# Design review: a nanobody against a Thauera HdeA/HdeB family protein

The target is an HdeA/HdeB family protein from Thauera.

Target sequence: MKIRPFVCSLALCLGLSAPNAGAEPAQGDEMERARCSGIIDLFVAADPALEKDEQALAAAQDRAYVFLMWAHGYLSGRDGIDFARRPLNQDGITALVGEIYAVCRNDEARLFLDAVKEIR

Starting nanobody: QGQLVESGGGLVQPGGSLRLSCADAGDPSLIVYMAWYRQAPGKERELVARINLRDKIDYADFVKGRFTISRDNAKSTLYLQMNSLKPEDTAMYYCARRDYSNLNKVYWGQGTRVTVSA

Predicted starting complex, target first:
């Protein structure tokens, strides 16, 4: 039995958002060490109004979504699950991005994880 | 705050220069980007130049080498230096601002007219 399907794992199955391969390597470590400055840079890269390269934009959006879902999950765990307050739709995610901008722009050197704790 | 006031437009001969200004009464720390757009009669509004919160600048292809966008945070003013003007640059020029207080909106000024004609 050949294992050709297994070779599909990272490169093909993920669609190989190649920009991720060239940028930062970290997955779990990335979350723990991420600074607000890097999160702001990521949100800029993920903004379709600011990035015209569709491939780079999609890769940045995929990365940004990881941080956003983590932040949403953290806030839901802290405050209780309430999708009326924090919807998982485009408007809700846009509002969360704005909240992260607000706490991160005050001190871009601090850790993202610490900044998220300040979101009301 | 979304009040943007453009100035500096006018009539100029081909090959001439103009400097557009955009006074922005808003808090500069909130800016995600500021931009110049233009709209010629019968055409859709199009990006001319944009500067983001990291000072990365994007120019439309038709602009390269002729226009320069800049921002003076102390004066809360966005500039567009336009050199080597051509008749096809004739348009209303608009200042635009997007900030993180409302990422769903772009704030627009009323525009300033630029006419390039002999």
């Amino acid at each position: 039995m050949k294992i050709r399907p297994f070779v599909c794992s990272l490169a093909l199955c993920l669609g190989l958002s190649a920009p991720n391969a060239g940028a930062e390597p970290a997955q779990g470590d990335e979350m723990e060490r991420a600074r607000c400055s890097g999160i702001i840079d990521l949100f800029v890269a993920a903004d379709p109004a600011l990035e015209k390269d569709e491939q780079a934009l999609a890769a940045a959006q995929d990365r940004a979504y990881v941080f956003l879902m983590w932040a949403h999950g953290y806030l839901s765990g802290r405050d209780g699950i309430d999708f009326a307050r924090r919807p998982l739709n485009q408007d809700g995610i846009t509002a969360l991005v704005g909240e992260i901008y607000a706490v991160c722009r005050n001190d871009e050197a601090r850790l993202f994880l610490d900044a998220v704790k300040e979101i009301r | 705050q979304g009040q943007l006031v453009e100035s500096g437009g006018g009539l100029v001969q081909p090959g001439g220069s103009l400097r557009l200004s955009c006074a922005d009464a808003g808090d500069p720390s909130l800016i995600v980007y500021m931009a110049w757009y233009r709209q010629a009669p019968g055409k859709e509004r199009e990006l001319v130049a944009r500067i983001n919160l990291r000072d990365k600048i994007d120019y439309a292809d038709f602009v390269k080498g002729r226009f320069t966008i800049s921002r003076d945070n102390a004066k809360s003013t966005l500039y567009l230096q336009m050199n080597s003007l051509k008749p096809e640059d004739t348009a209303m020029y608009y200042c635009a601002r997007r900030d993180y207080s409302n990422l769903n909106k772009v704030y627009w000024g009323q525009g300033t007219r630029v006419t390039v004609s002999a």

The site is largely helical. It combines the target's acidic D41, D47 and E108, nonpolar surfaces around V44, L50 and Y101, and basic R105. Numbering is sequential along each chain, with no antibody scheme. All complexes are modelled, and all binding outcomes are predicted rather than measured.

## D58L+L103Y

Binder D58 in CDR2 grazes target L50, while L103 in CDR3 rests against target T94, V97 and Y101. Here is the prediction for D58L+L103Y: binding is sharply down. The tyrosine adds a hydrogen bond to target D47, but the binder shifts and its L53 leaves target V44. The ring may be too bulky here.

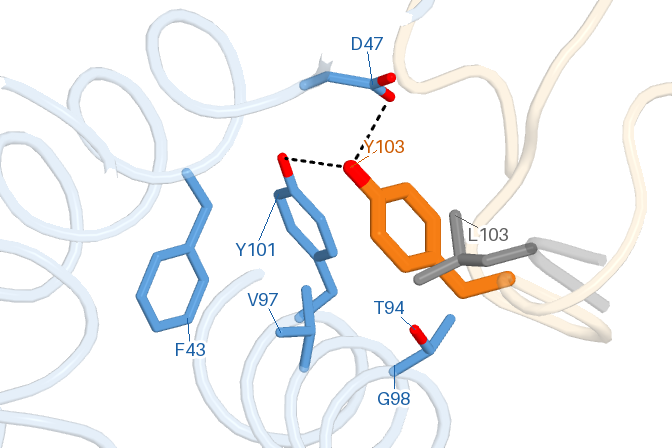
L103Y beside target D47, T94, V97 and Y101, with the old side chain gray, the new one orange and target residues blue. Here and below, any dashes link polar atoms that lie close in one sampled model; the text goes by what most predictions agree on, which may be fewer bonds.

## R54G+R98K+N104R

Binder R54 in CDR2 forms salt bridges with target D41 and E108. In CDR3, R98 pairs with target D47, and N104 skims target D91 and T94. Benchmarked against the running best, this variant ranks far lower for predicted binding. No reliable pose emerges, plausibly because glycine cannot replace those salt bridges.

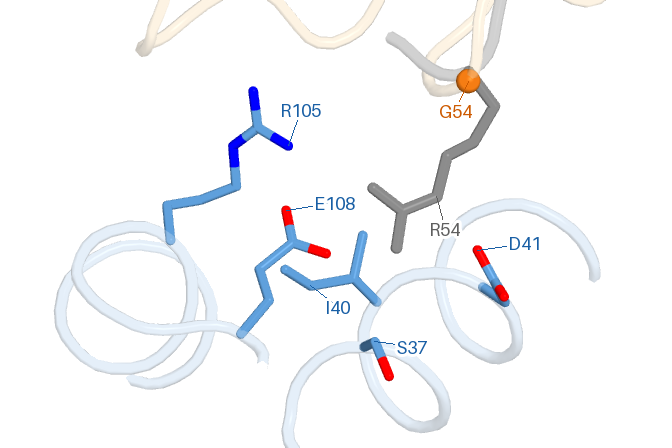
R54G, overlaid on the earlier pose, near target D41 and E108.

## R50F+N52D+K56R

In CDR2, R50 hydrogen-bonds to the target A49 backbone, and all three residues touch target L50, K56 only lightly. All told, the variant is predicted to bind more weakly. The new arginine bonds to the target L50 backbone and pairs with target E51, which may not repay the lost A49 bond and looser packing at binder position 52.

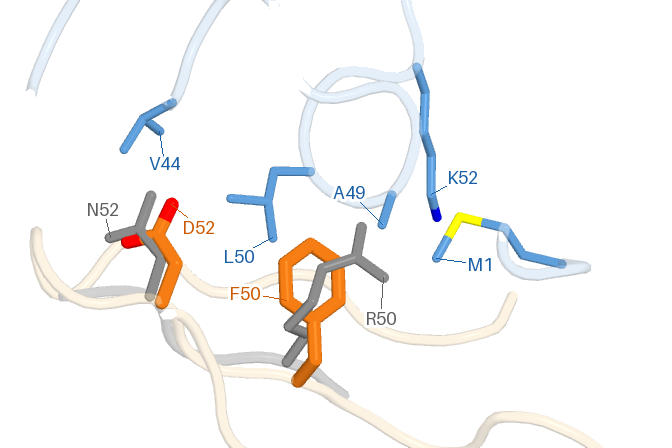
R50F+N52D near target V44, A49 and L50.

## Y33W+L103H

Binder Y33 in CDR1 lies against target L50, and L103 covers the target patch around V97. The computed call for Y33W+L103H: binding is far down. The model finds no dependable placement. Tryptophan may crowd its neighbours, and histidine may be too polar for the patch.

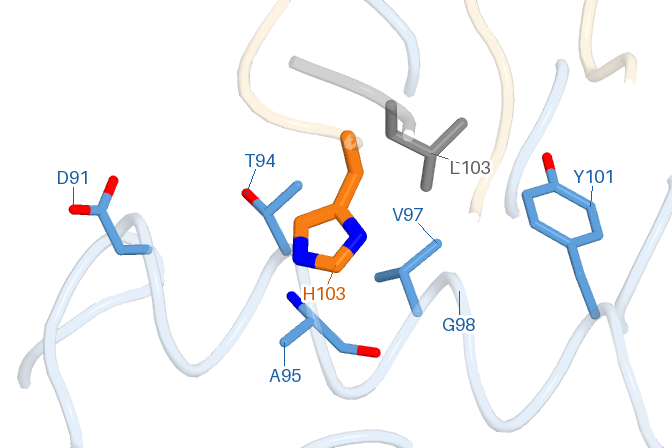
L103H near target T94, V97 and Y101.

## N52D+K56R+Y100N

Binder N52 and, faintly, K56 touch target L50, while Y100 in CDR3 lies across target Y101, A102 and R105. Against the running best, this variant ranks higher for predicted binding and is carried forward.

Target R105 now hydrogen-bonds to binder N100 and the backbone of CDR1 residues S29, L30 and I31, and no longer sits near the like-charged binder R54. The smaller residue at 100 probably gives R105 room to reach these partners, though Y100N is not tested alone.

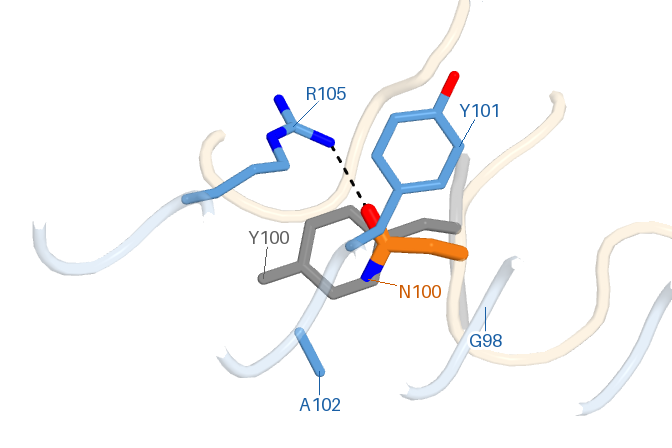
Y100N near target Y101, A102 and R105.

## D58N+N100Y+N104S

Binder D58 now pairs with target K52, N100 bonds to target R105, and N104 contacts target T94. Overall, the variant is expected to bind more weakly. The restored tyrosine regains its old contacts and the CDR1 bonds to R105 vanish, supporting the crowding explanation. The K52 salt bridge also goes.

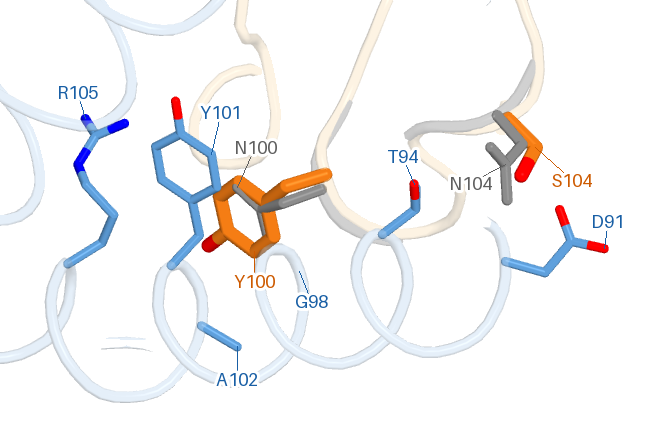
N100Y+N104S near target T94, Y101 and R105.

## I31Q+R50Y+R56L

The binder's I31 backbone bonds to target R105, R50 bonds to target A49, and R56 brushes target V44 and L50. Here the prediction is that binding falls steeply. Without a trustworthy pose, contacts cannot explain the loss.

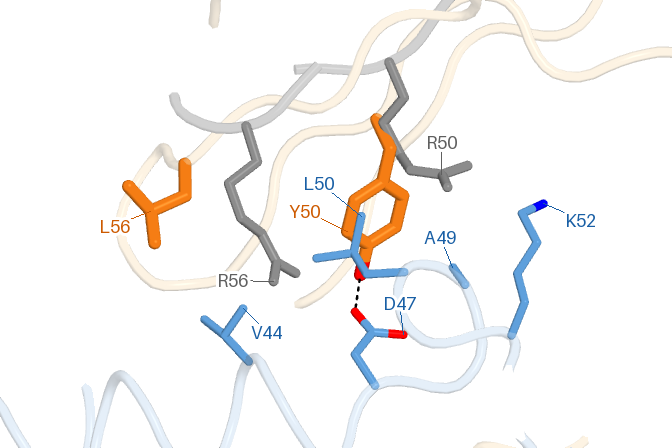
R50Y+R56L near target V44, A49 and L50.

## R98K+N100R+N104L

These CDR3 residues engage target D47, R105 and T94, respectively. Compared with the running best, the variant ranks far lower for predicted binding. Its placement is uncertain, but an arginine at 100 could repel target R105.

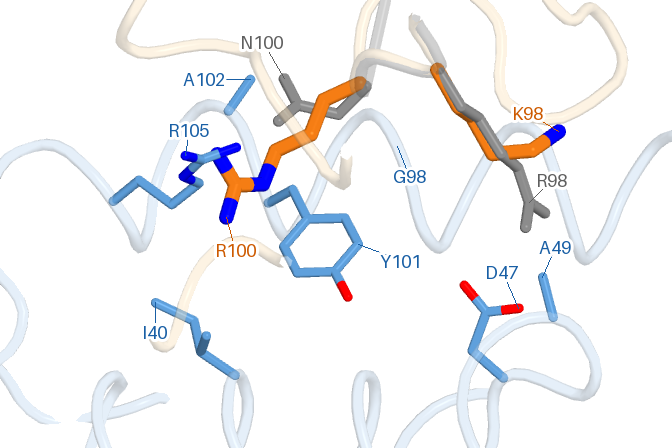
R98K+N100R, overlaid on the earlier pose, near target D47 and R105.

## Y33P+L103Q+N104K

Binder Y33 meets target L50, L103 covers the target's V97 patch, and N104 touches target T94. All told, modelled binding is much weaker. The binder docks differently, with P33 and Q103 making no lasting contact and K104 just reaching target Q90. Lost hydrophobic packing is a likely cause.

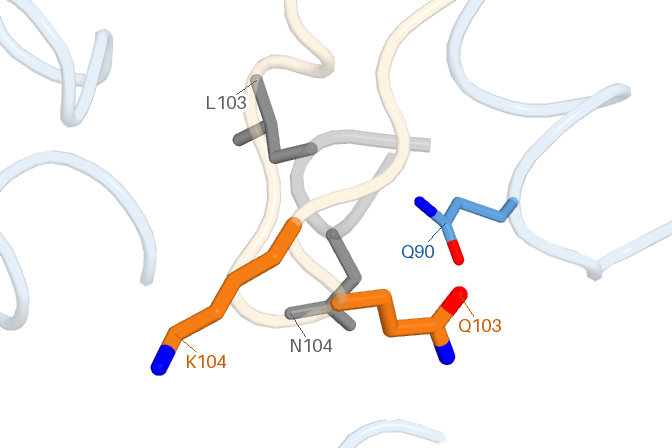
L103Q+N104K near target Q90, with the old binder overlaid on the new pose.

## R50G+L53Y+N100R

Binder R50 contacts target A49 and L50, L53 in CDR2 leans on target V44 and R105, and N100 bonds to that same arginine. The call for this variant: predicted binding is sharply down. No pose is convincing. Glycine removes a packing side chain, and charge repulsion at 100 may again contribute.

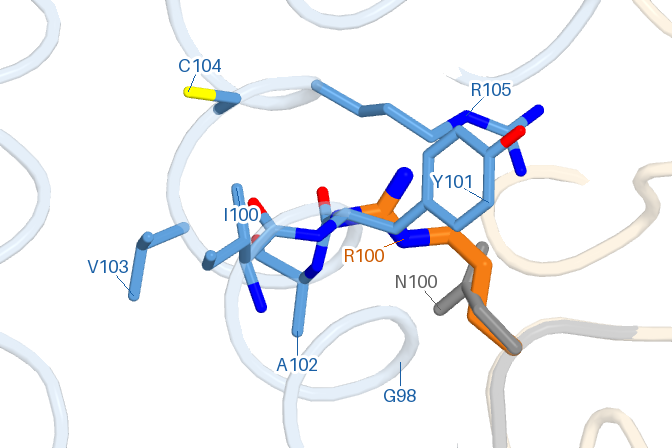
N100R, overlaid on the earlier pose, near target Y101 and R105.

## L30Q+R54H+L103H

The binder's L30 backbone bonds to target R105, R54 bridges target D41 and E108, and L103 sits against target V97. Set against the running best, the variant ranks far lower for predicted binding and has no settled pose. Histidine, mostly neutral yet polar, probably replaces neither arginine's charge nor leucine's nonpolar surface.

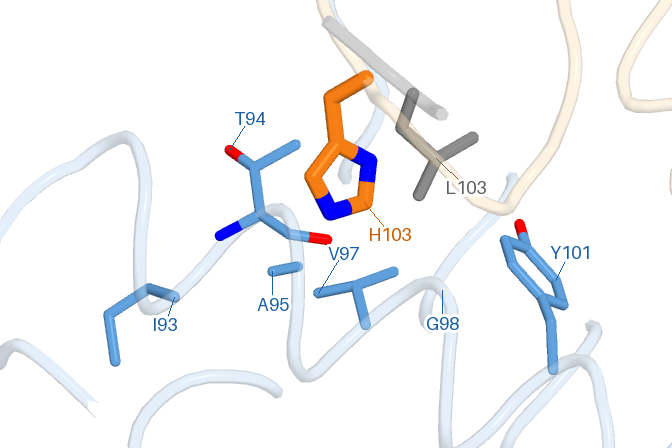
L103H, overlaid on the earlier pose, near target T94, V97 and Y101.

## V32Y+L53E+R98N

Binder V32 in CDR1 touches target Y101, L53 meets target V44 and R105, and R98 pairs with target D47. On balance, the variant is predicted to bind far more weakly. Its pose is unresolved. Losing a salt bridge while adding an acid near an already acidic surface may be responsible.

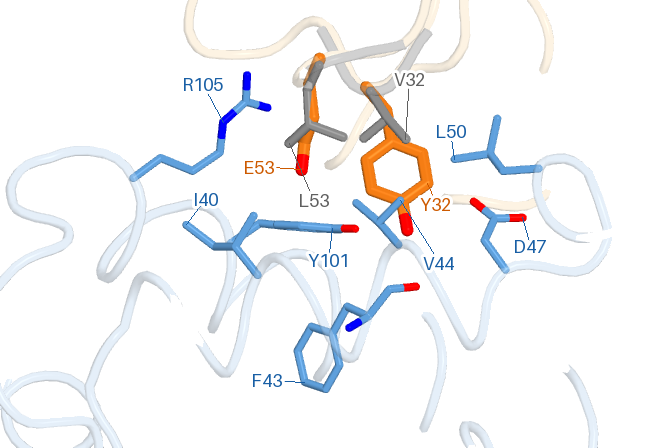
V32Y+L53E, overlaid on the earlier pose, near target V44, Y101 and R105.

## R50F+D58S

Binder R50 bonds to target A49 and contacts target L50, but lies near the target's positive K52, which binder D58 pairs with. Here is the prediction for R50F+D58S: binding is up, making this the running best.

In a shifted pose, F50 settles against target V44 and L50, while S58 has no stable contact. Binder Y33 gains a hydrogen bond to target D47, and framework Y37 gains one to the target A49 backbone. These gains and reduced repulsion apparently outweigh losses that include the K52 salt bridge and binder L30's bond to target R105. R50F lost earlier with binder Y100 and D58 present, so its value seems to depend on context.

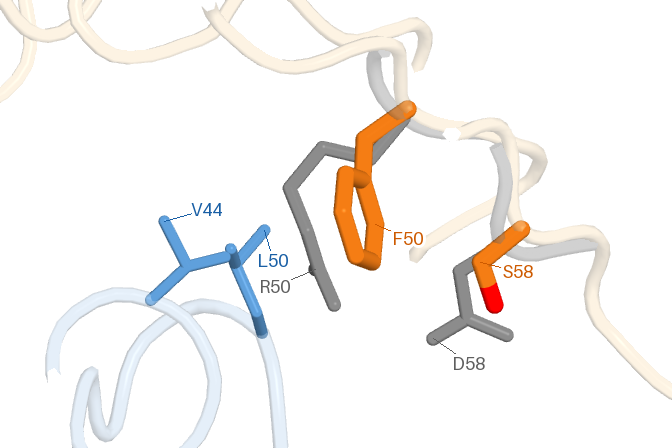
R50F+D58S near target V44 and L50, with the old binder overlaid on the new pose.

## I31L+Y33F+R54K

Binder I31 bonds through its backbone to target R105, Y33 bonds to target D47, and R54 spans target D41 and E108. Benchmarked against the running best, the variant ranks far lower for predicted binding, with no reliable pose. These mutations look conservative, but tyrosine's hydroxyl and arginine's broad charged group may both matter.

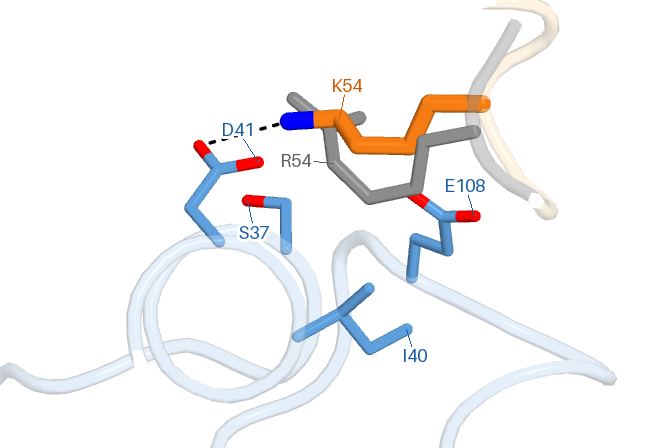
R54K near target S37, I40, D41 and E108.

## S29L+L30I+F50S

The binder's S29 backbone bonds to target R105, which binder L30 now only grazes, and F50 covers target V44 and L50. All told, expected binding is much weaker. The model cannot place the binder securely, perhaps because serine leaves that nonpolar patch uncovered.

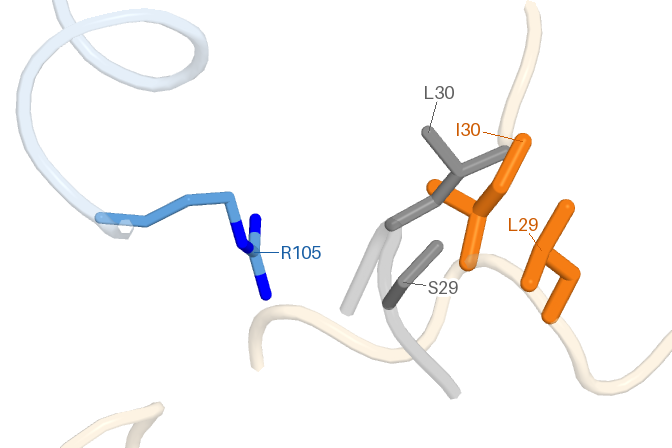
S29L+L30I, overlaid on the earlier pose, near target R105.

## L30F+F50N+R98H

Binder L30 skims target R105, F50 rests on target V44 and L50, and R98 pairs with target D47. The computed call: binding is far down. No clear pose results, plausibly because aromatic packing and a salt bridge are sacrificed together.

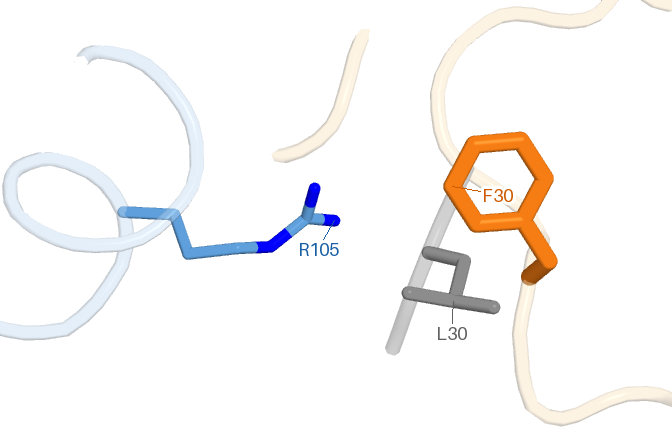
L30F, overlaid on the earlier pose, near target R105.

## F50L+R54F+R98K

Binder F50 contacts target V44 and L50, while the two arginines engage target D41, E108 and D47. Against the running best, the variant ranks lower for predicted binding. The pose shifts, and the new leucine reaches only target L50. Binder K98 keeps the bridge to target D47. Binder F54 lies broadly against the target, including C36, I40 and C104, which may partly offset its lost salt bridges.

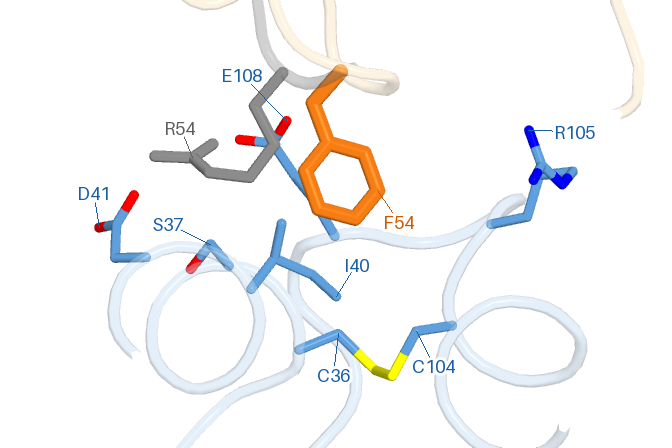
R54F near target C36, I40, C104 and E108.

## L30S+L53I

Binder L30 lightly touches target R105, and L53 now nestles among target I40, Y101 and R105. Overall, the variant is predicted to bind much more weakly. Binder I53 loses target Y101, S30 remains peripheral, and N104 gains a hydrogen bond to target T94. These small changes do not explain so large a drop.

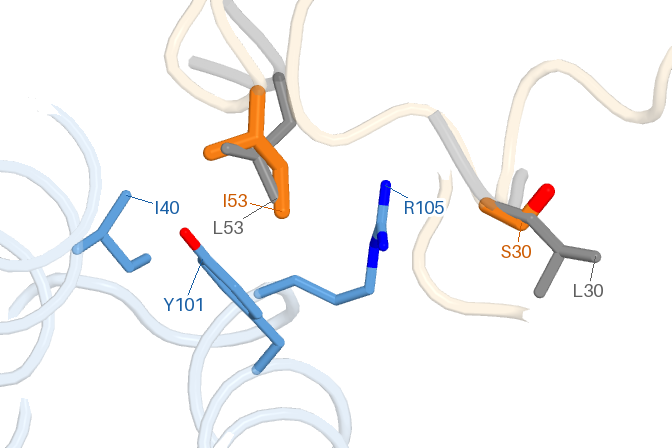
L30S+L53I near target I40, Y101 and R105, with the old binder overlaid on the new pose.

## V32I+D55G+V106I

Binder V32 touches target Y101, D55 in CDR2 has no consistent contact, and V106 in CDR3 brushes target A49. Here the prediction is that binding is up, and all three mutations are kept. Contacts at these positions are unchanged and offer no explanation. Isoleucine might fill space better, or glycine might relax the loop while removing a negative charge.

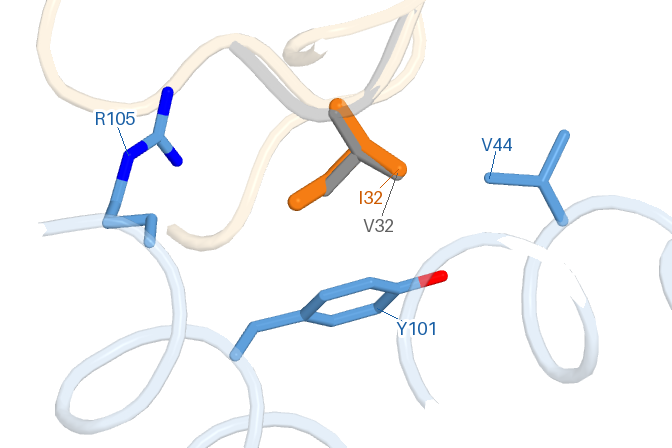
V32I near target V44, Y101 and R105.

## The resulting design and what the target wants

The overall best is V32I+R50F+N52D+D55G+K56R+D58S+Y100N+V106I, which ranks far above the start for predicted binding and has a confidently modelled interface.

Final nanobody: QGQLVESGGGLVQPGGSLRLSCADAGDPSLIIYMAWYRQAPGKERELVAFIDLRGRISYADFVKGRFTISRDNAKSTLYLQMNSLKPEDTAMYYCARRDNSNLNKIYWGQGTRVTVSA

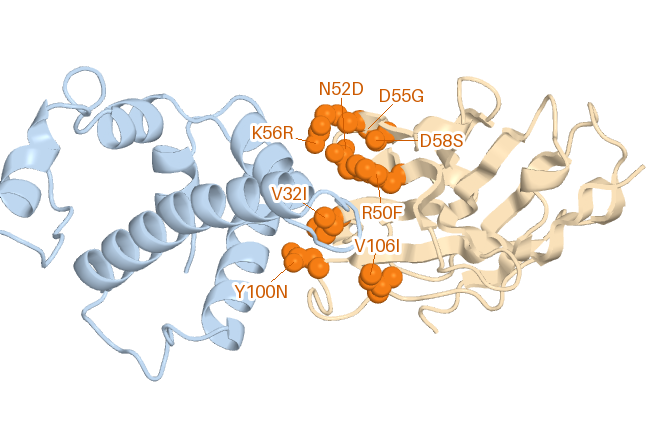
The final complex, with the target pale blue, the binder pale orange and mutated side chains as orange spheres.

Every variant combines mutations, so preferences at single positions are inferred. The predictions favor positive side chains facing the target's acids: binder R54 at D41 and E108, R56 at D41, and R98 at D47. They also favor nonpolar packing, with binder F50 on target V44 and L50, L53 on target I40, I32 on target Y101, and L103 on target T94, V97 and Y101.

Hydrogen bonds complete the interface, from binder Y33 to target D47 and from Y37 to the target A49 backbone. Binder position 100 appears to suit a small, neutral polar residue: in the final model, asparagine bonds to the target G98 backbone, while target R105 reaches the CDR1 backbone.

On the binder, the predictions argue against tyrosine or arginine at 100, tiny or polar residues in place of F50, polar or aromatic residues at 103, and even conservative replacements of Y33, L53 or R54.